# Reading the binding surface of signal peptidase I

A lysine at the end of a short strand is the landmark of this site on signal peptidase I from Hazenella coriacea. It offers a positive charge among polar loops, near two tyrosines and an exposed strand edge.

Target sequence: MSPNLDDGEIVVMKKAQGVERGEIIFFRSENYNYIKRVIGLPGDRLDLKGGRVYLNGSLLEERYLGQLDQIEIESIHVPKDHLFVLGDDRLNSIDSRHFGFIPIKNVEGIILQ

Starting minibinder, 91 residues: SLNKNKIIRLLIAKPPPNDPDFKGGVIIVIELPPYEGVEDPEKLALELAKDLKPVVDKYKDKPDFVEQIKKFVETVKPYFTGFDIIFSIEN

That lysine is target K36. In the starting model, a binder loop spanning residues 14–22 reached it, the binder's second strand paired with target residues 9–13, and its first helix covered target I10 and V12.

All structures here were computed, and every reported effect rests on a prediction model's rating of the interface, not on measurement. Each step mutated the incumbent, the best binder so far. Residues belong to the binder unless marked as the target's.

## The strand edge and its approaches

Step 1 combined I12N and G24K. I12 had no stable partner, and G24 only grazed target D7. The pair ranked lower and was discarded. N12 found no partner either, K24 merely skimmed target residues 6–9, and I28 lost a backbone hydrogen bond to target E9. Replacing a flexible glycine may have strained the entry to the strand, though neither mutation was tested alone.

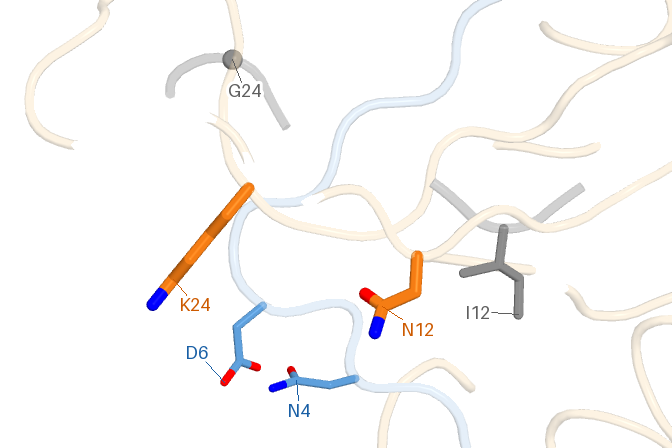
G24K and I12N near target N4 and D6, with the old binder overlaid on the new pose, old side chains gray, new ones orange and target residues blue. Each close-up shows one of several predicted models, with close polar atoms joined by dashes; the text counts only contacts that most of the models share.

Step 2 made F22T and V29A. F22 had rested against target Y34 and I35, and V29 against target V11, M13 and F26. Predicted binding was essentially unchanged, so the incumbent stayed. T22 only brushed target L5 and D7, while A29 still reached target M13 and F26. The contacts do not explain why losing so much nonpolar surface was tolerated.

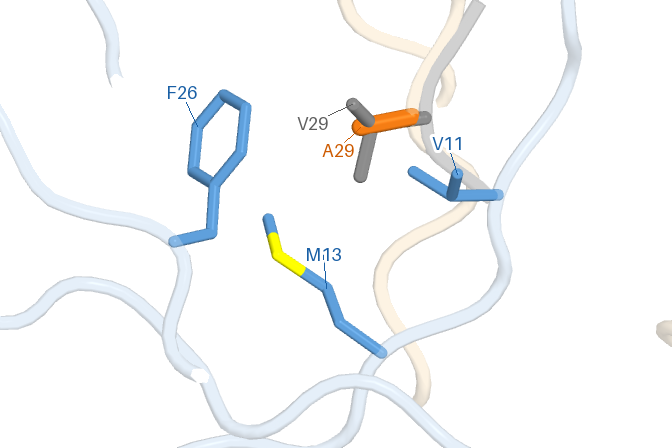
V29A beside target V11, M13 and F26.

Step 3 tried V26I, where the valine had lightly touched target G8 and E9. It came out behind in the prediction and was dropped. The pose shifted: I26 formed backbone bonds with target E9 and V11, while I28 lost its bond to target E9. The larger side chain may have favored a less suitable strand register.

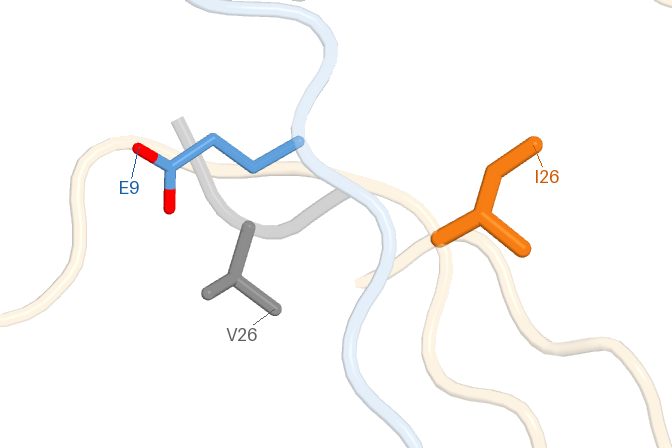
V26I near target E9, with the old binder overlaid on the new pose.

Step 4 introduced P20Y and D21F. P20 had lain against target N92, S93 and I94, while D21 made a salt bridge to target K36 and a hydrogen bond to target S93. The pair was inferior by the score and was not kept. Both rings made only glancing contact in a shifted pose, and P16 left target Y32 and Y34. Two bulky aromatics probably fit this polar recess poorly.

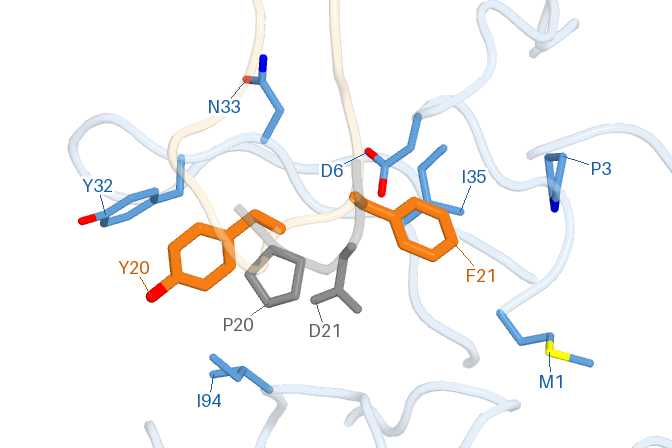
P20Y and D21F with target M1, P3, D6, Y32, N33, I35 and I94, the old binder overlaid on the new pose.

## The flanks of the paired strands

Step 5 brought L11K and A49R. L11 had scarcely reached target M13, and A49 sat against target I10. Together they were predicted to boost binding, and this design became the incumbent. K11 formed a salt bridge with target E108, and R49 maintained the contact with target I10. The charge pair or arginine's long aliphatic stem could have helped; the step did not separate them.

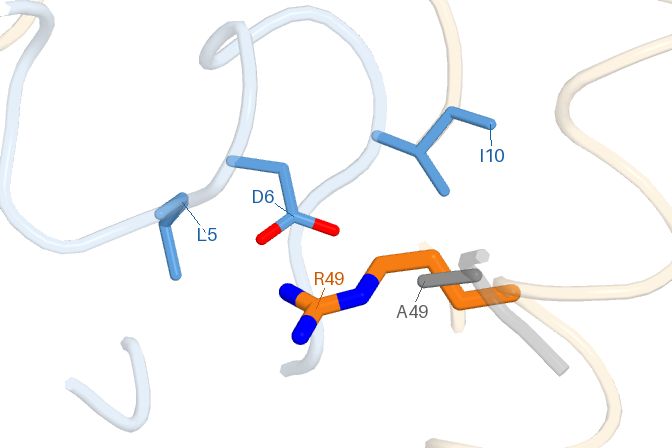
A49R with target L5, D6 and I10.

Step 6 paired V26T with E36N. In the incumbent's model, V26 lay against target V11 and I35, and E36 had no lasting contact. The design ranked higher, and both mutations were carried forward. T26 made backbone hydrogen bonds to target D7 and G8, D21 gained one to target L5, and N36 stayed off the interface. Threonine keeps valine's strand-favoring branch while adding polarity, which may suit this acidic turn, but N36 could also have contributed.

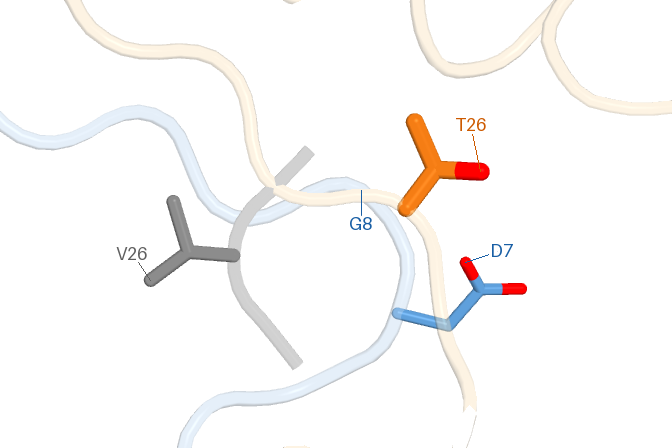
V26T beside target D7 and G8, with the old binder overlaid on the new pose.

Step 7 tested D19V and K23N. D19 had formed a salt bridge with target K36, and K23 had leaned on target N4. The result ranked about level, leaving the incumbent in place. V19 settled against target I94, N23 grazed target L5 and D6, and D21 lost its bonds to target L5 and S93. New nonpolar contact may have offset the polar losses.

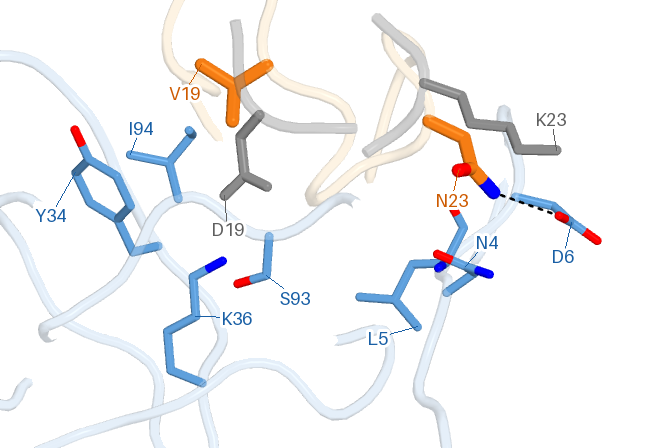
K23N and D19V among target N4, L5, D6, Y34, K36, S93 and I94.

Step 8 made the reversions T26V and R49A. T26 had bonded through its backbone to target D7 and G8, and R49 now covered target I10 and V12. Predicted binding was reduced, so both incumbent residues stayed. V26 preserved the backbone bonds, whereas A49 hardly reached target I10. That suggests lost coverage at position 49, without excluding a role for the threonine hydroxyl.

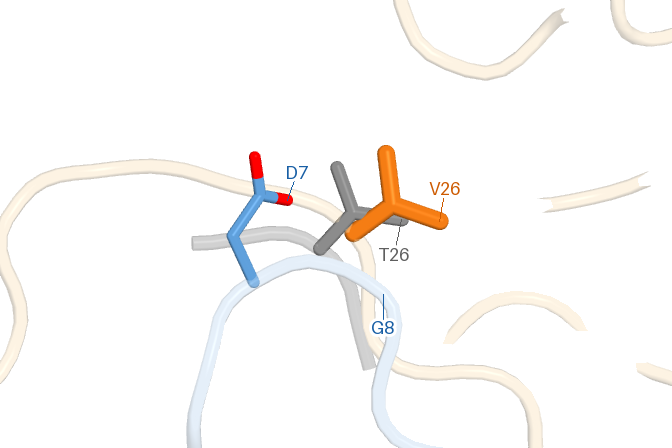
T26V beside target D7 and G8.

Step 9 applied I28Q and A45W. I28 had paired with target E9 and V11 while its side chain met target I10, and A45 had touched target V12. The design came out far behind in the prediction and was rejected. Q28 retained the backbone pairing and lay against target G8 and I10, but W45 had no stable target contact. A polar amide on this nonpolar face, an oversized ring in the helix, or both could be responsible.

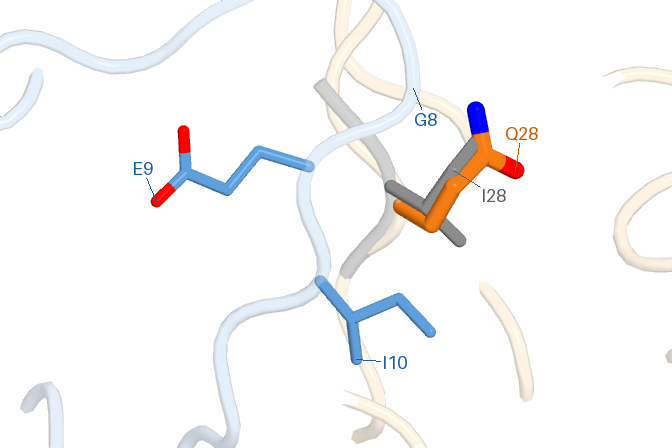
I28Q with target G8, E9 and I10.

## The recess around target K36

Step 10 changed one residue, D21Q. The aspartate had bonded to target L5 and S93 and formed a salt bridge with target K36, but it also sat near the like-charged target D89. Predicted binding improved, and Q21 entered the incumbent. It hydrogen-bonded to target K36 and the backbone of target I35, and made backbone bonds with target L5 and N92. Neighboring D19 gained a hold on target I94. A neutral polar group probably serves the lysine without repelling the nearby acid.

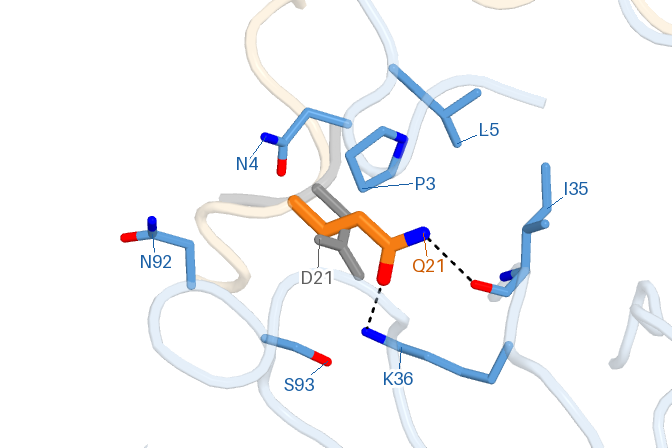
D21Q among target P3, N4, L5, I35, K36, N92 and S93.

Step 11 combined Q21D and R49A, replacing the glutamine that linked target L5, I35, K36 and N92 and the arginine over target I10 and V12. This ranked lower and was set aside. D21 recovered its salt bridge but lacked the bonds to target I35 and N92, and A49 made only faint contact with target I10. The outcome agreed with step 10, although the alanine's share is unknown.

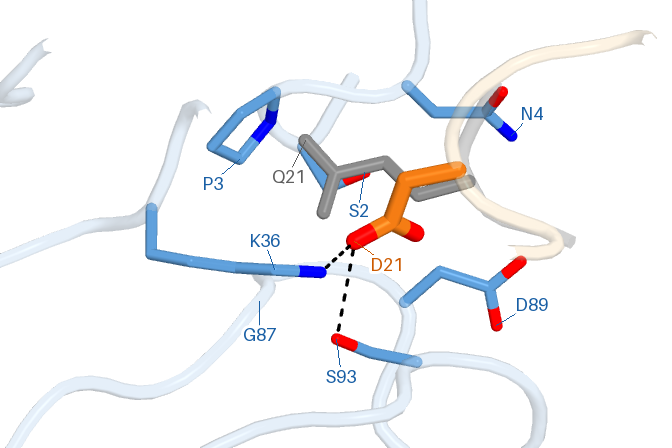
Q21D among target S2, P3, N4, K36, G87, D89 and S93.

Step 12 made D19S alone. Besides its salt bridge to target K36, D19 had rested on target I94 and hydrogen-bonded to that residue's backbone. The mutation was predicted to diminish binding and was not adopted. S19 had no consistent partner, and Q21 lost its backbone bonds to target L5 and N92. Since valine was tolerated in step 7, contact with target I94 may matter here as well as charge.

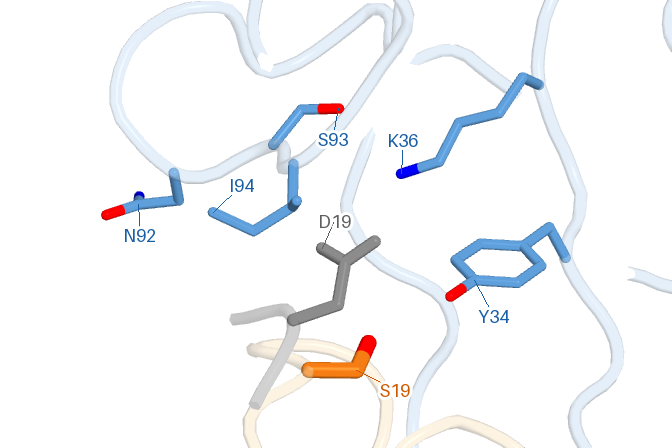
D19S with target Y34, K36, N92, S93 and I94.

## The loop and strand across the site

Step 13 joined P16S to I30L. P16 had nestled against target Y32 and Y34, while I30 paired with target V11 and M13 and touched target I10 and V12. The variant was inferior by the score, so the incumbent held. Both replacements kept those contacts, but K23 and G25 lost backbone bonds to target L5 and D7. Losing proline's rigidity or isoleucine's strand preference might have loosened the fit.

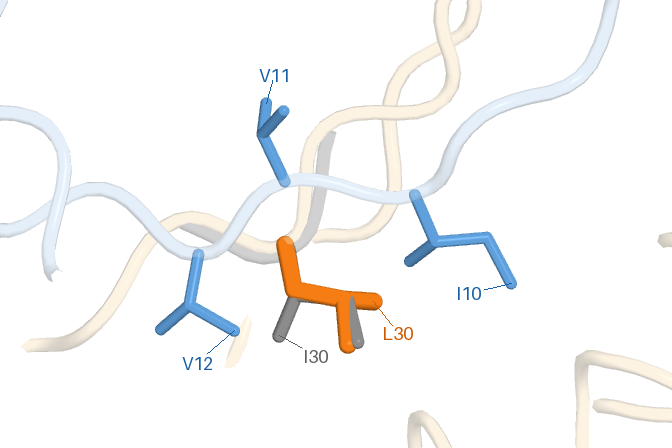
I30L beside target I10, V11 and V12.

Step 14 tried K14Q and P15I. K14 had gripped target N33 through backbone hydrogen bonds, and P15 had skimmed target Y32 and N33. The pair ranked far lower and was discarded. Q14 kept only part of that bonding, and I15 pressed against target N33. Further along, D19 let go of target I94 and Q21 lost its bond to target I35, suggesting that the loop's shape had been disturbed.

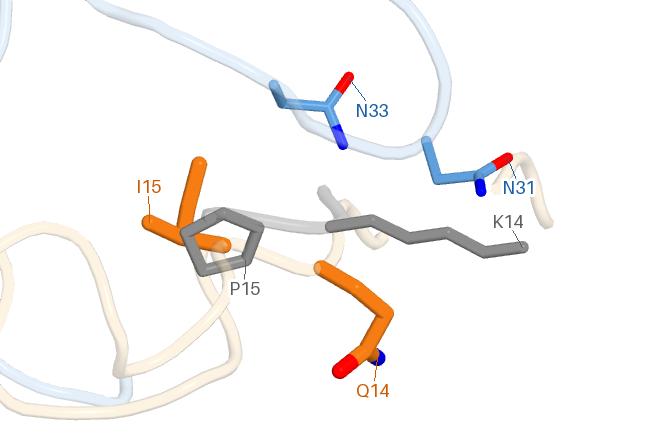
K14Q and P15I near target N31 and N33.

Step 15 introduced E31N and L46F. E31 had touched target M13 and formed a salt bridge with target K15, while L46 just reached target V12. The prediction was about the same, and neither was retained. N31 kept only the contact with target M13, and F46 rested on target V12. Either the salt bridge contributed little or the ring compensated for it.

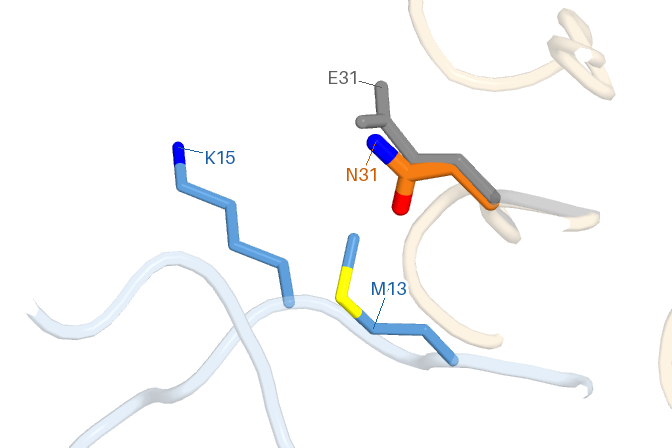
E31N beside target M13 and K15.

Step 16 made K11H and K23S. K11 had supplied the salt bridge to target E108, and K23 had touched target N4 and backbone-bonded to target L5. Predicted binding showed no clear change, so the incumbent remained. H11 only brushed target F26, while S23 kept the backbone bond and added hydrogen bonds to the main chain of target L5 and D7. These may have balanced the missing charge pair.

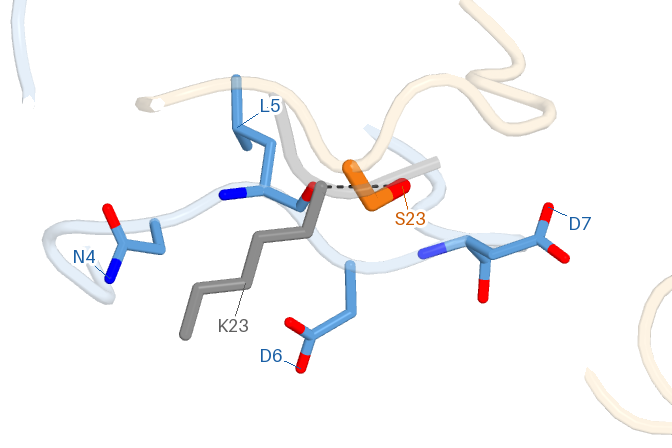
K23S with target N4, L5, D6 and D7.

Step 17 combined K14L and I27Y. K14 had anchored the loop at target N33, and I27 had lain against target L5. Predicted binding was sharply reduced, and the pair was dropped. Y27 still met target L5, but the pose shifted: L14 had no stable contact, P16 left both target tyrosines, and I7 and R9 paired with the target strand. As in step 14, replacing K14 accompanied a large loss, though both times with a second mutation.

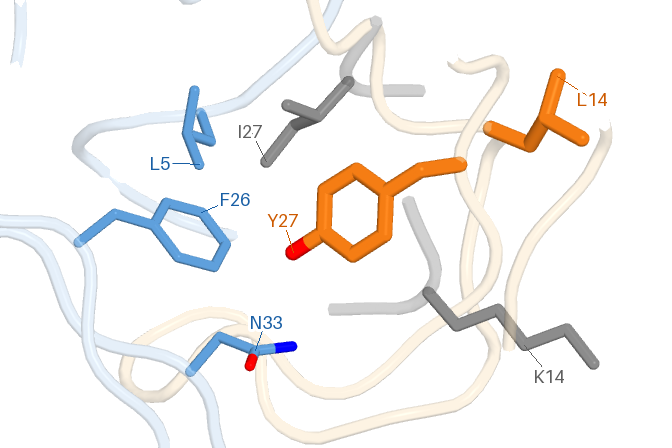
I27Y and K14L with target L5, F26 and N33, the old binder overlaid on the new pose.

Step 18 tested Q21S and R49W. Q21 had bonded to target L5, I35, K36 and N92, and R49 had covered target I10 and V12. The design ranked about even and did not replace the incumbent. S21 kept the bonds to target L5, K36 and N92, while W49 lay against target I10 and hydrogen-bonded to its backbone. Another neutral polar residue and another large side chain apparently could do similar jobs.

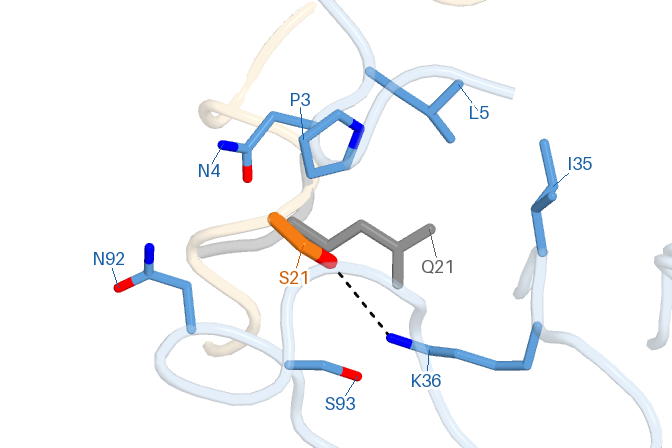
Q21S among target P3, N4, L5, I35, K36, N92 and S93.

## The whole interface

The best design came from step 10 and carried L11K, D21Q, V26T, E36N and A49R. It ranked far higher than the start, with a confidently predicted interface.

Final sequence: SLNKNKIIRLKIAKPPPNDPQFKGGTIIVIELPPYNGVEDPEKLALELRKDLKPVVDKYKDKPDFVEQIKKFVETVKPYFTGFDIIFSIEN

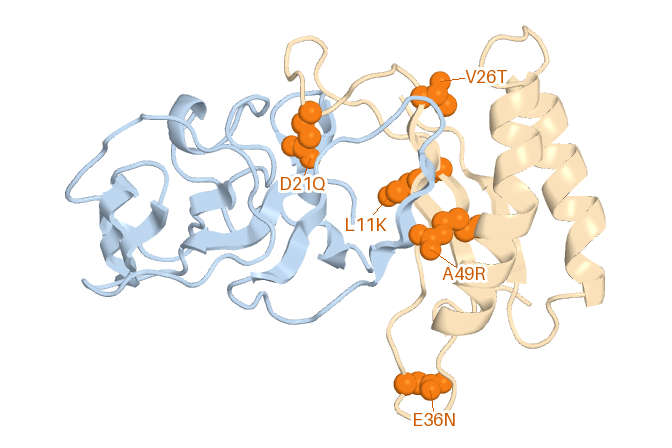
The final complex, with the target pale blue, the binder pale orange and the side chains that differ from the start as orange spheres.

The predictions favor a binder strand that pairs with target residues 8–13 through positions 26–32. They favor threonine at 26, isoleucines at 28 and 30 against target I10 and V12, a small residue at 45 and a large one at 49, although most of these preferences came from paired mutations.

Near target K36, they favor a neutral hydrogen-bonding side chain at 21, with glutamine best supported, and a residue at 19 that reaches target I94. K14 and the prolines at 15, 16 and 20 appear worth preserving to hold the loop along target Y32, N33, Y34 and N92. The salt bridges from positions 11 and 31 seemed more replaceable.

The changes to avoid, by prediction, are aspartate at 21, serine at 19, isoleucine at 26, paired aromatics at 20 and 21, and glutamine at 28 together with tryptophan at 45.